Interviewer: The binder covers an exposed stretch of β-sheet, with the loops and helix beside it, on ribosomal protein S11 from Palmaria palmata.

The target is: MKTNVKKTGILFVLFTSNNVICTFTNLTGDVLLWTSAGCQKSKGLKKSVSTIVYNSIIKILAKSLSLEFSYIHLKLKGLSKNKKSITKALSSTKVNLLSIQDLTALPHNGCRIARQRRL

The starting design, a 76-residue minibinder, is: GDYYEFFYEPDMTMSAEEARKIMRDHLKDFKEDLEEQLRSGEDGLTEEEVREYIREFKEQGRLILRNVEKKEAARQ

How do they fit together?

Designer: A binder strand pairs with the target's strand around Trp34 and Ser36. The binder's first helix reaches the target's loop from Thr16 to Asn18, and its second lies across Phe12, Leu14 and Ile21. All structures here are computed, and so is every verdict on whether a change helps, harms or preserves binding. Each design is compared with the incumbent, the best so far.

Interviewer: What does Asp2Ile+Tyr4Ile+Glu9Asp+Glu52Leu do?

Designer: It is predicted to bind worse. In the incumbent, binder Asp2, Glu9 and Glu52 form salt bridges with the target's Lys43, Lys63 and Lys77, while Tyr4 hydrogen-bonds to its Asn19. Removing or shortening so many polar side chains plausibly costs something, but no reliable complex emerges and no single change can be blamed.

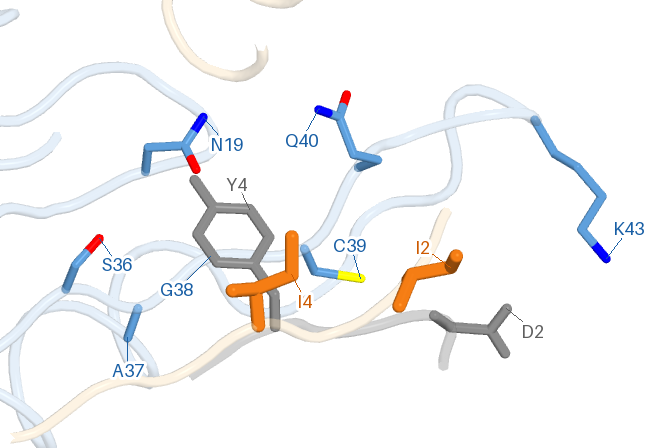
Asp2Ile and Tyr4Ile near target Asn19, Gly38 and Lys43, with old side chains gray, new ones orange and target residues blue. Throughout, dashed lines are the polar contacts of just the one model drawn; the discussion ignores those that don't recur across predictions.

Interviewer: And Phe30Tyr?

Designer: That is predicted to be deleterious. Phe30, on the first helix, rests against the target's Leu14, Thr16 and Asn19. Tyrosine loses Leu14, and binder Asp33 loses a hydrogen bond to the target's Asn18 backbone. The added hydroxyl probably suits this partly nonpolar spot poorly.

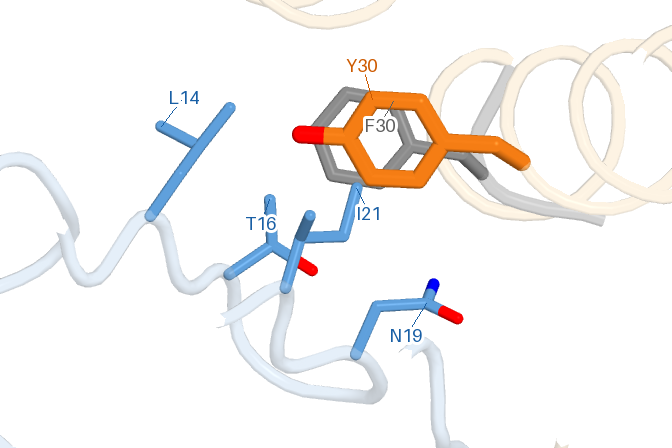
Phe30Tyr beside target Leu14, Thr16 and Asn19.

Interviewer: How does Tyr4Phe+Glu32Val+Glu56Ala+Phe57Met fare?

Designer: The set is predicted to be neutral. Phe4 lacks the hydroxyl that bonded to target Asn19 but keeps its backbone bond to Gly38, and position 32 was only marginally involved. On the second helix, Ala56 loses target Lys77, Met57 loses Leu14, and Glu52's salt bridge goes. New contacts, including binder Ile22 against target Trp34, may compensate.

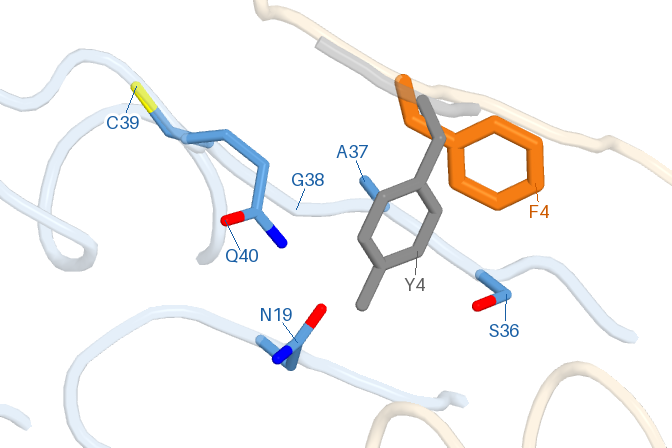
Tyr4Phe with target Asn19, Ser36, Ala37 and Gly38.

Interviewer: What about Pro10Trp?

Designer: Predicted binding is about the same. Pro10, in the loop after the binder's strand, leans on target Leu33. Tryptophan instead meets Leu32 and makes a backbone hydrogen bond to it, while binder Glu9 takes over Leu33. With Asp33 losing a bond to the target's Asn18 backbone, this looks like an even trade.

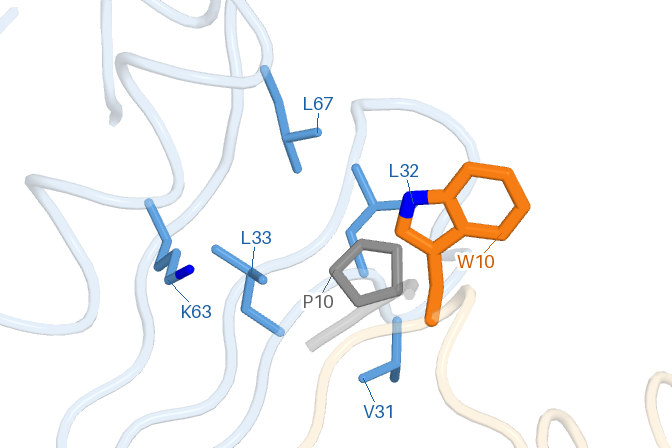
Pro10Trp near target Leu32 and Leu33.

Interviewer: What happens with Glu52Gln?

Designer: It is predicted to be neutral. The uncharged amide gives up the salt bridge and only grazes target Lys77. Small gains appear elsewhere, such as binder Phe30 reaching target Ile21, so the charge pair seems dispensable in this design.

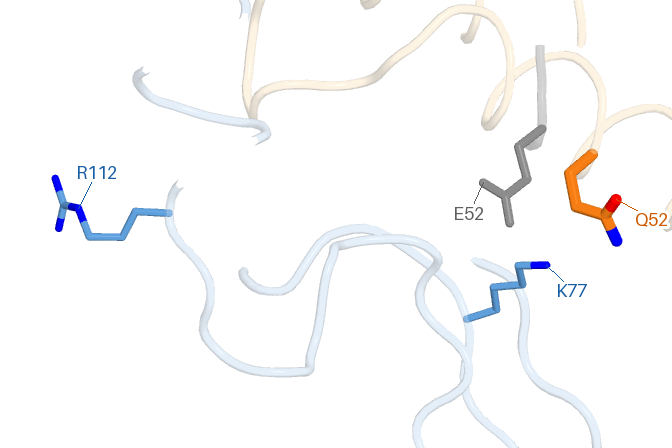
Glu52Gln with target Lys77 and Arg112.

Interviewer: And Ile64Glu?

Designer: The prediction shows little difference in binding. Ile64, on the second helix, lies against the target's Val31 and Trp34, and glutamate keeps only Trp34. The binder shifts, with His26 gaining target Asn19 and Ala37 while Phe7 leaves Ile60 and Lys63. That rearrangement may be how a charge is tolerated on a nonpolar patch.

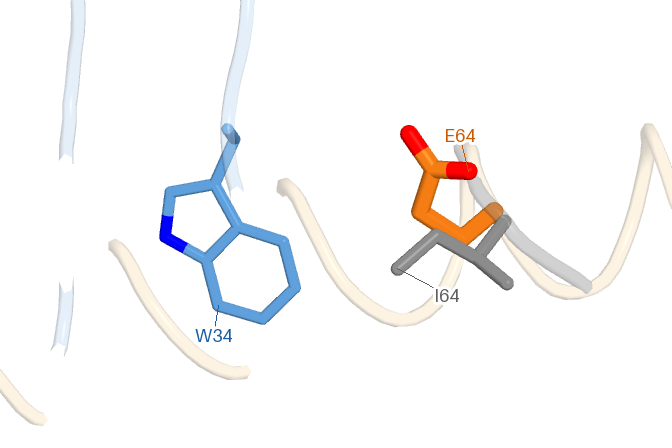
Ile64Glu beside target Trp34, with the old binder laid onto the new pose.

Interviewer: What comes of Pro10Met+Asp29His+Glu52Tyr+Ile64Asp?

Designer: This design is predicted to bind worse, and its placement is uncertain. It alters the binder residues touching target Leu33, Lys77, Val31 and Trp34, plus Asp29, which just brushes Asn19. A short, charged aspartate could cover Val31 and Trp34 poorly, but glutamate was tolerated there and the cause stays open.

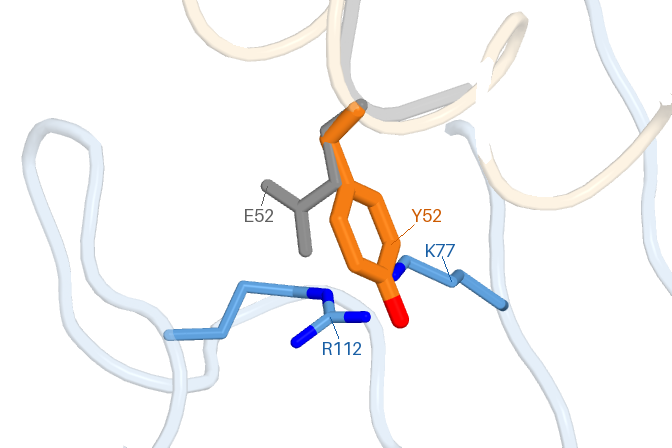
Glu52Tyr near target Lys77 and Arg112, with the variant laid onto the earlier design's pose.

Interviewer: What does Glu59Ser do?

Designer: It is predicted to be neutral. Neither side chain at this second-helix position makes lasting contact with the target. Binder Leu63 picks up target Val31, without evident benefit.

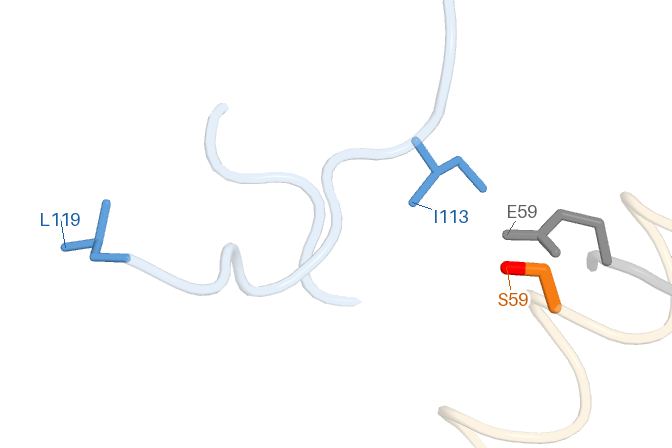
Glu59Ser with target Ile113 and Leu119.

Interviewer: And Glu48Asn?

Designer: Predicted binding is essentially unchanged. This position, early in the second helix, has no steady target partner before or after, which probably explains why its charge matters little.

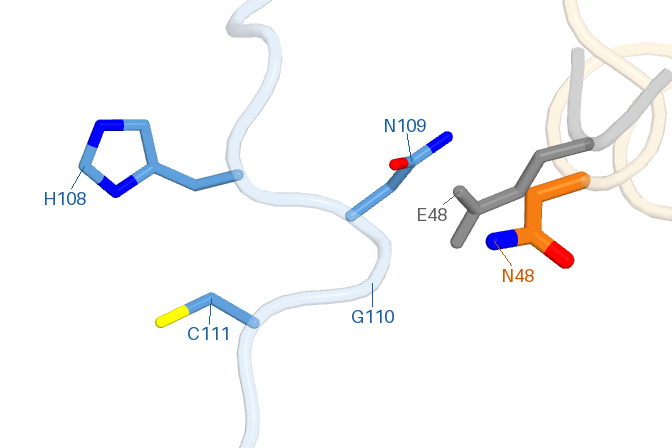
Glu48Asn with target His108, Asn109, Gly110 and Cys111.

Interviewer: How about Leu34Arg+Glu36Tyr+Asp43Pro+Ile64Thr?

Designer: The combination is predicted to be strongly deleterious. In the incumbent, Leu34 touches target Thr16, Glu36 skims Lys41, Asp43 meets Leu79, and Ile64 covers Val31 and Trp34. Arginine adds charge where a nonpolar side chain sat, and proline constrains a loop. Either might hurt, but the changes come together and give no trustworthy structure.

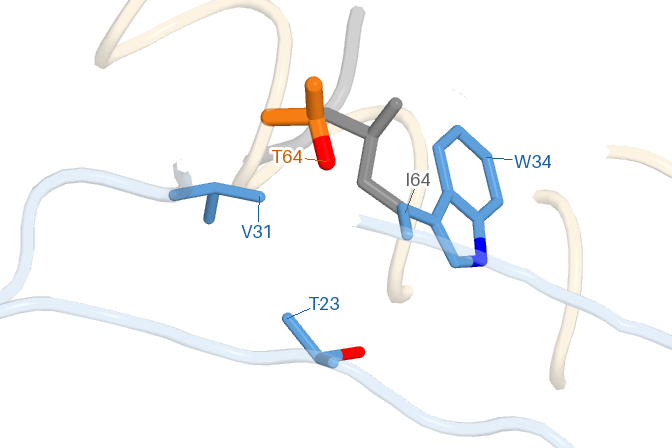
Ile64Thr near target Thr23, Val31 and Trp34.

Interviewer: What about Asp2His+Tyr4Pro+Pro10Trp+Glu48Ala?

Designer: It is predicted to bind far better and becomes the incumbent. His2 abandons the target's Gln40 and Lys43, and Ala48 stays out of contact. Pro4, which has no backbone NH to donate, leaves target Gly38 and settles against Ile52. The binder's strand slides along its partner, so Phe6 now pairs with target Gly38 and Tyr8 with Ser36. Trp10 makes a backbone bond to target Trp34 and also lies against Leu33, Thr35 and Lys63.

Interviewer: Is the tryptophan responsible?

Designer: Not by itself, since Pro10Trp alone was predicted to be neutral. My inference is that the other changes, perhaps Pro4 especially, favor a strand alignment in which the large ring fits well.

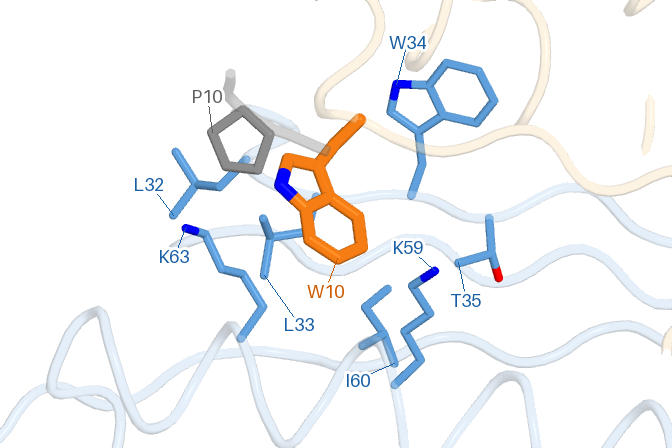
Pro10Trp with target Leu33, Trp34, Thr35 and Lys63, with the old binder laid onto the new pose.

Interviewer: From that incumbent, what does Trp10Val do?

Designer: Predicted binding is far worse, with no dependable docking. Valine is nonpolar too, but probably too small to reach from the target's Leu33 and Trp34 across to Lys63 on its helix. The starting design managed with proline, so the need for tryptophan seems tied to the shifted arrangement.

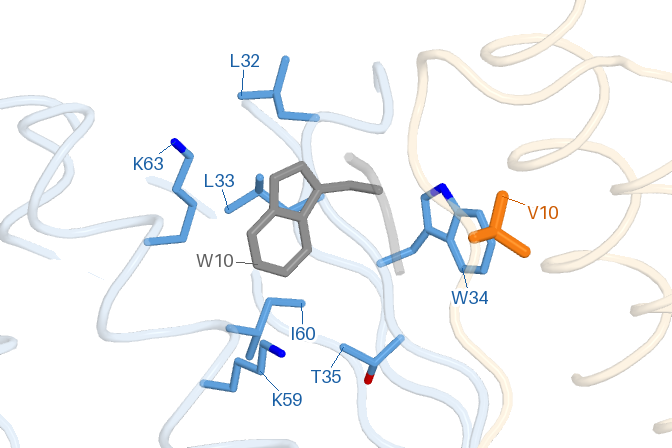
Trp10Val near target Leu33, Trp34 and Lys63, with the variant laid onto the earlier design's pose.

Interviewer: And Leu63Phe?

Designer: That is predicted to be highly deleterious. Leu63, on the second helix, only grazes target Val31, and the variant has no convincing placement. So light a contact doesn't explain the loss, though a rigid ring might crowd the interface or the binder's own fold.

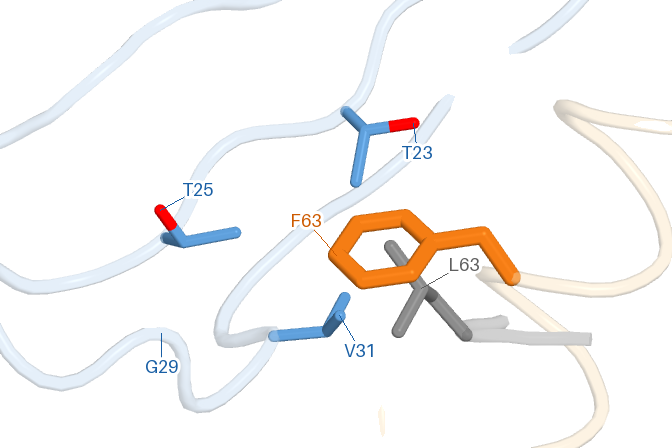
Leu63Phe near target Thr23, Thr25 and Val31.

Interviewer: How does Glu52Arg fare?

Designer: It is predicted to bind much worse, and the complex is left undefined. Glu52 forms a salt bridge with target Lys77, so arginine would bring like charges together. Glutamine was tolerated in the starting design, which suggests repulsion or bulk matters more than the lost bridge.

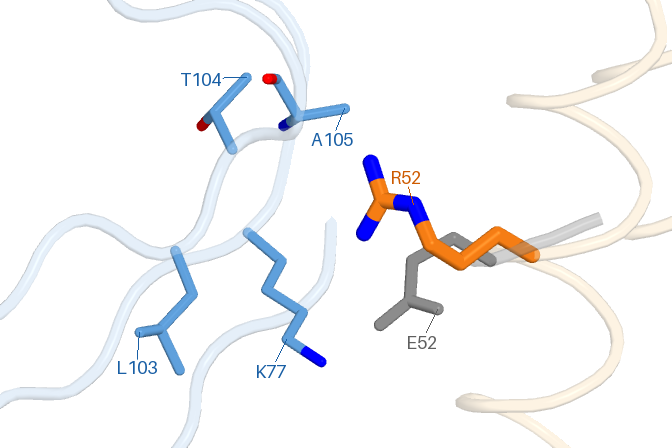
Glu52Arg near target Lys77, Thr104 and Ala105.

Interviewer: What of Tyr8Gln+Met23Tyr+His26Tyr+Glu52Gln?

Designer: A large drop in binding is predicted, with no reliable pose. Binder Tyr8 had rested on target Trp34, Met23 had lightly touched the sheet, and Glu52 had paired with Lys77. His26, on the first helix, had hydrogen-bonded to the target's Asn19, Ser36 and Ala37 backbone. Two tyrosines could crowd that area, and glutamine removes Tyr8's aromatic surface, but these effects can't be separated.

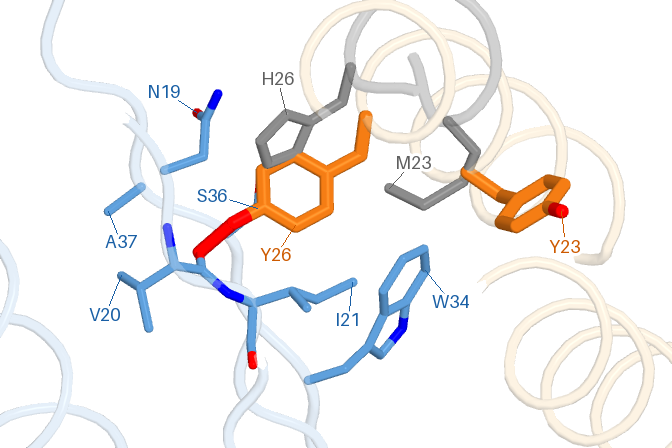
His26Tyr and Met23Tyr near target Asn19, Trp34, Ser36 and Ala37.

Interviewer: What does Phe7Leu do?

Designer: It is predicted to be beneficial and becomes the incumbent. Phe7, on the binder's strand, lay against the target's Thr35, Ala37 and Lys59, whereas leucine just brushes Thr35, Ser36 and Ala37. Its own contacts don't explain the gain. Binder Trp10 now reaches target Lys59 and Ile60, so the smaller side chain may let the strand settle more comfortably.

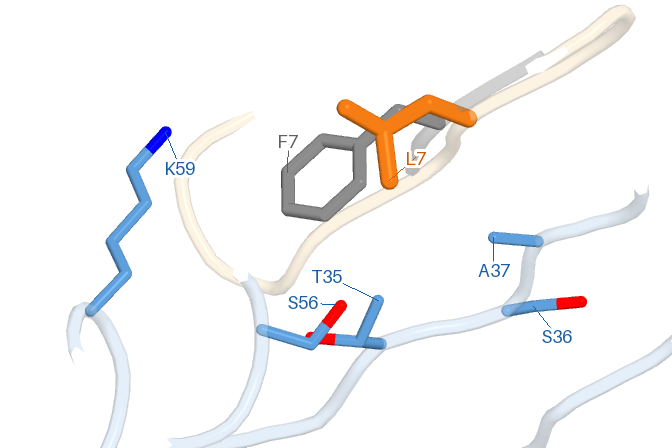
Phe7Leu beside target Thr35, Ser36, Ala37 and Lys59.

Interviewer: And His2Gln+Trp10Tyr+Asp33Tyr+Ile64Tyr?

Designer: That design is predicted to bind far worse, and no credible complex forms. His2 hardly touches the target, but the others are well engaged. Asp33 hydrogen-bonds to the target's Thr16, Asn18, Asn19 and loop backbone, a network that a bulky tyrosine is unlikely to reproduce. Trp10 gives way to a smaller ring, while Ile64 becomes larger against target Ile21, Thr23 and Trp34. Any of these could contribute.

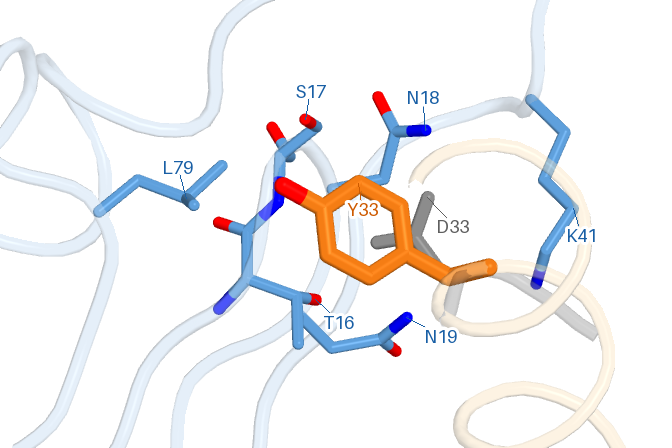
Asp33Tyr near target Thr16, Ser17, Asn18 and Asn19, with the variant laid onto the earlier design's pose.

Interviewer: Which design is best overall?

Designer: The one carrying Asp2His+Tyr4Pro+Phe7Leu+Pro10Trp+Glu48Ala. It is predicted to bind far better than the start, with a confidently modelled interface.

Its sequence is: GHYPEFLYEWDMTMSAEEARKIMRDHLKDFKEDLEEQLRSGEDGLTEAEVREYIREFKEQGRLILRNVEKKEAARQ

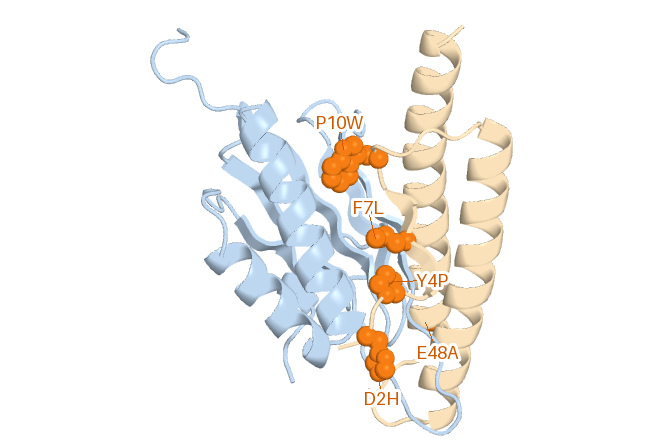
The whole final complex, with the target pale blue, the binder pale orange and side chains that differ from the start as orange spheres.

Interviewer: So what does this target want from a binder?

Designer: The predictions favor a strand whose backbone pairs with the target's Gly38, Ser36 and Trp34, here through binder Phe6, Tyr8 and Trp10. In that alignment they favor tryptophan at position 10, spanning the target's strand and helix, and leucine over phenylalanine at 7. Pro4 sits against target Ile52, though its contribution is never isolated.

On the first helix, the favored design has compact hydrogen-bonding side chains, His26 and Asp33, around target Asn19 and the neighboring loop, with Phe30 against Leu14. On the second, Phe57, Leu63 and Ile64 give nonpolar cover to the target's Leu14, Ile21, Val31 and Trp34, and Glu52 faces Lys77. Binder positions 48 and 59 appear permissive.

The predictions argue against a small side chain at 10 once the strand has shifted, a hydroxyl on the ring at 30, an aromatic ring at 63, and a positive charge facing target Lys77. They also discourage altering several engaged positions at once, which usually leaves the modelled complex uncertain.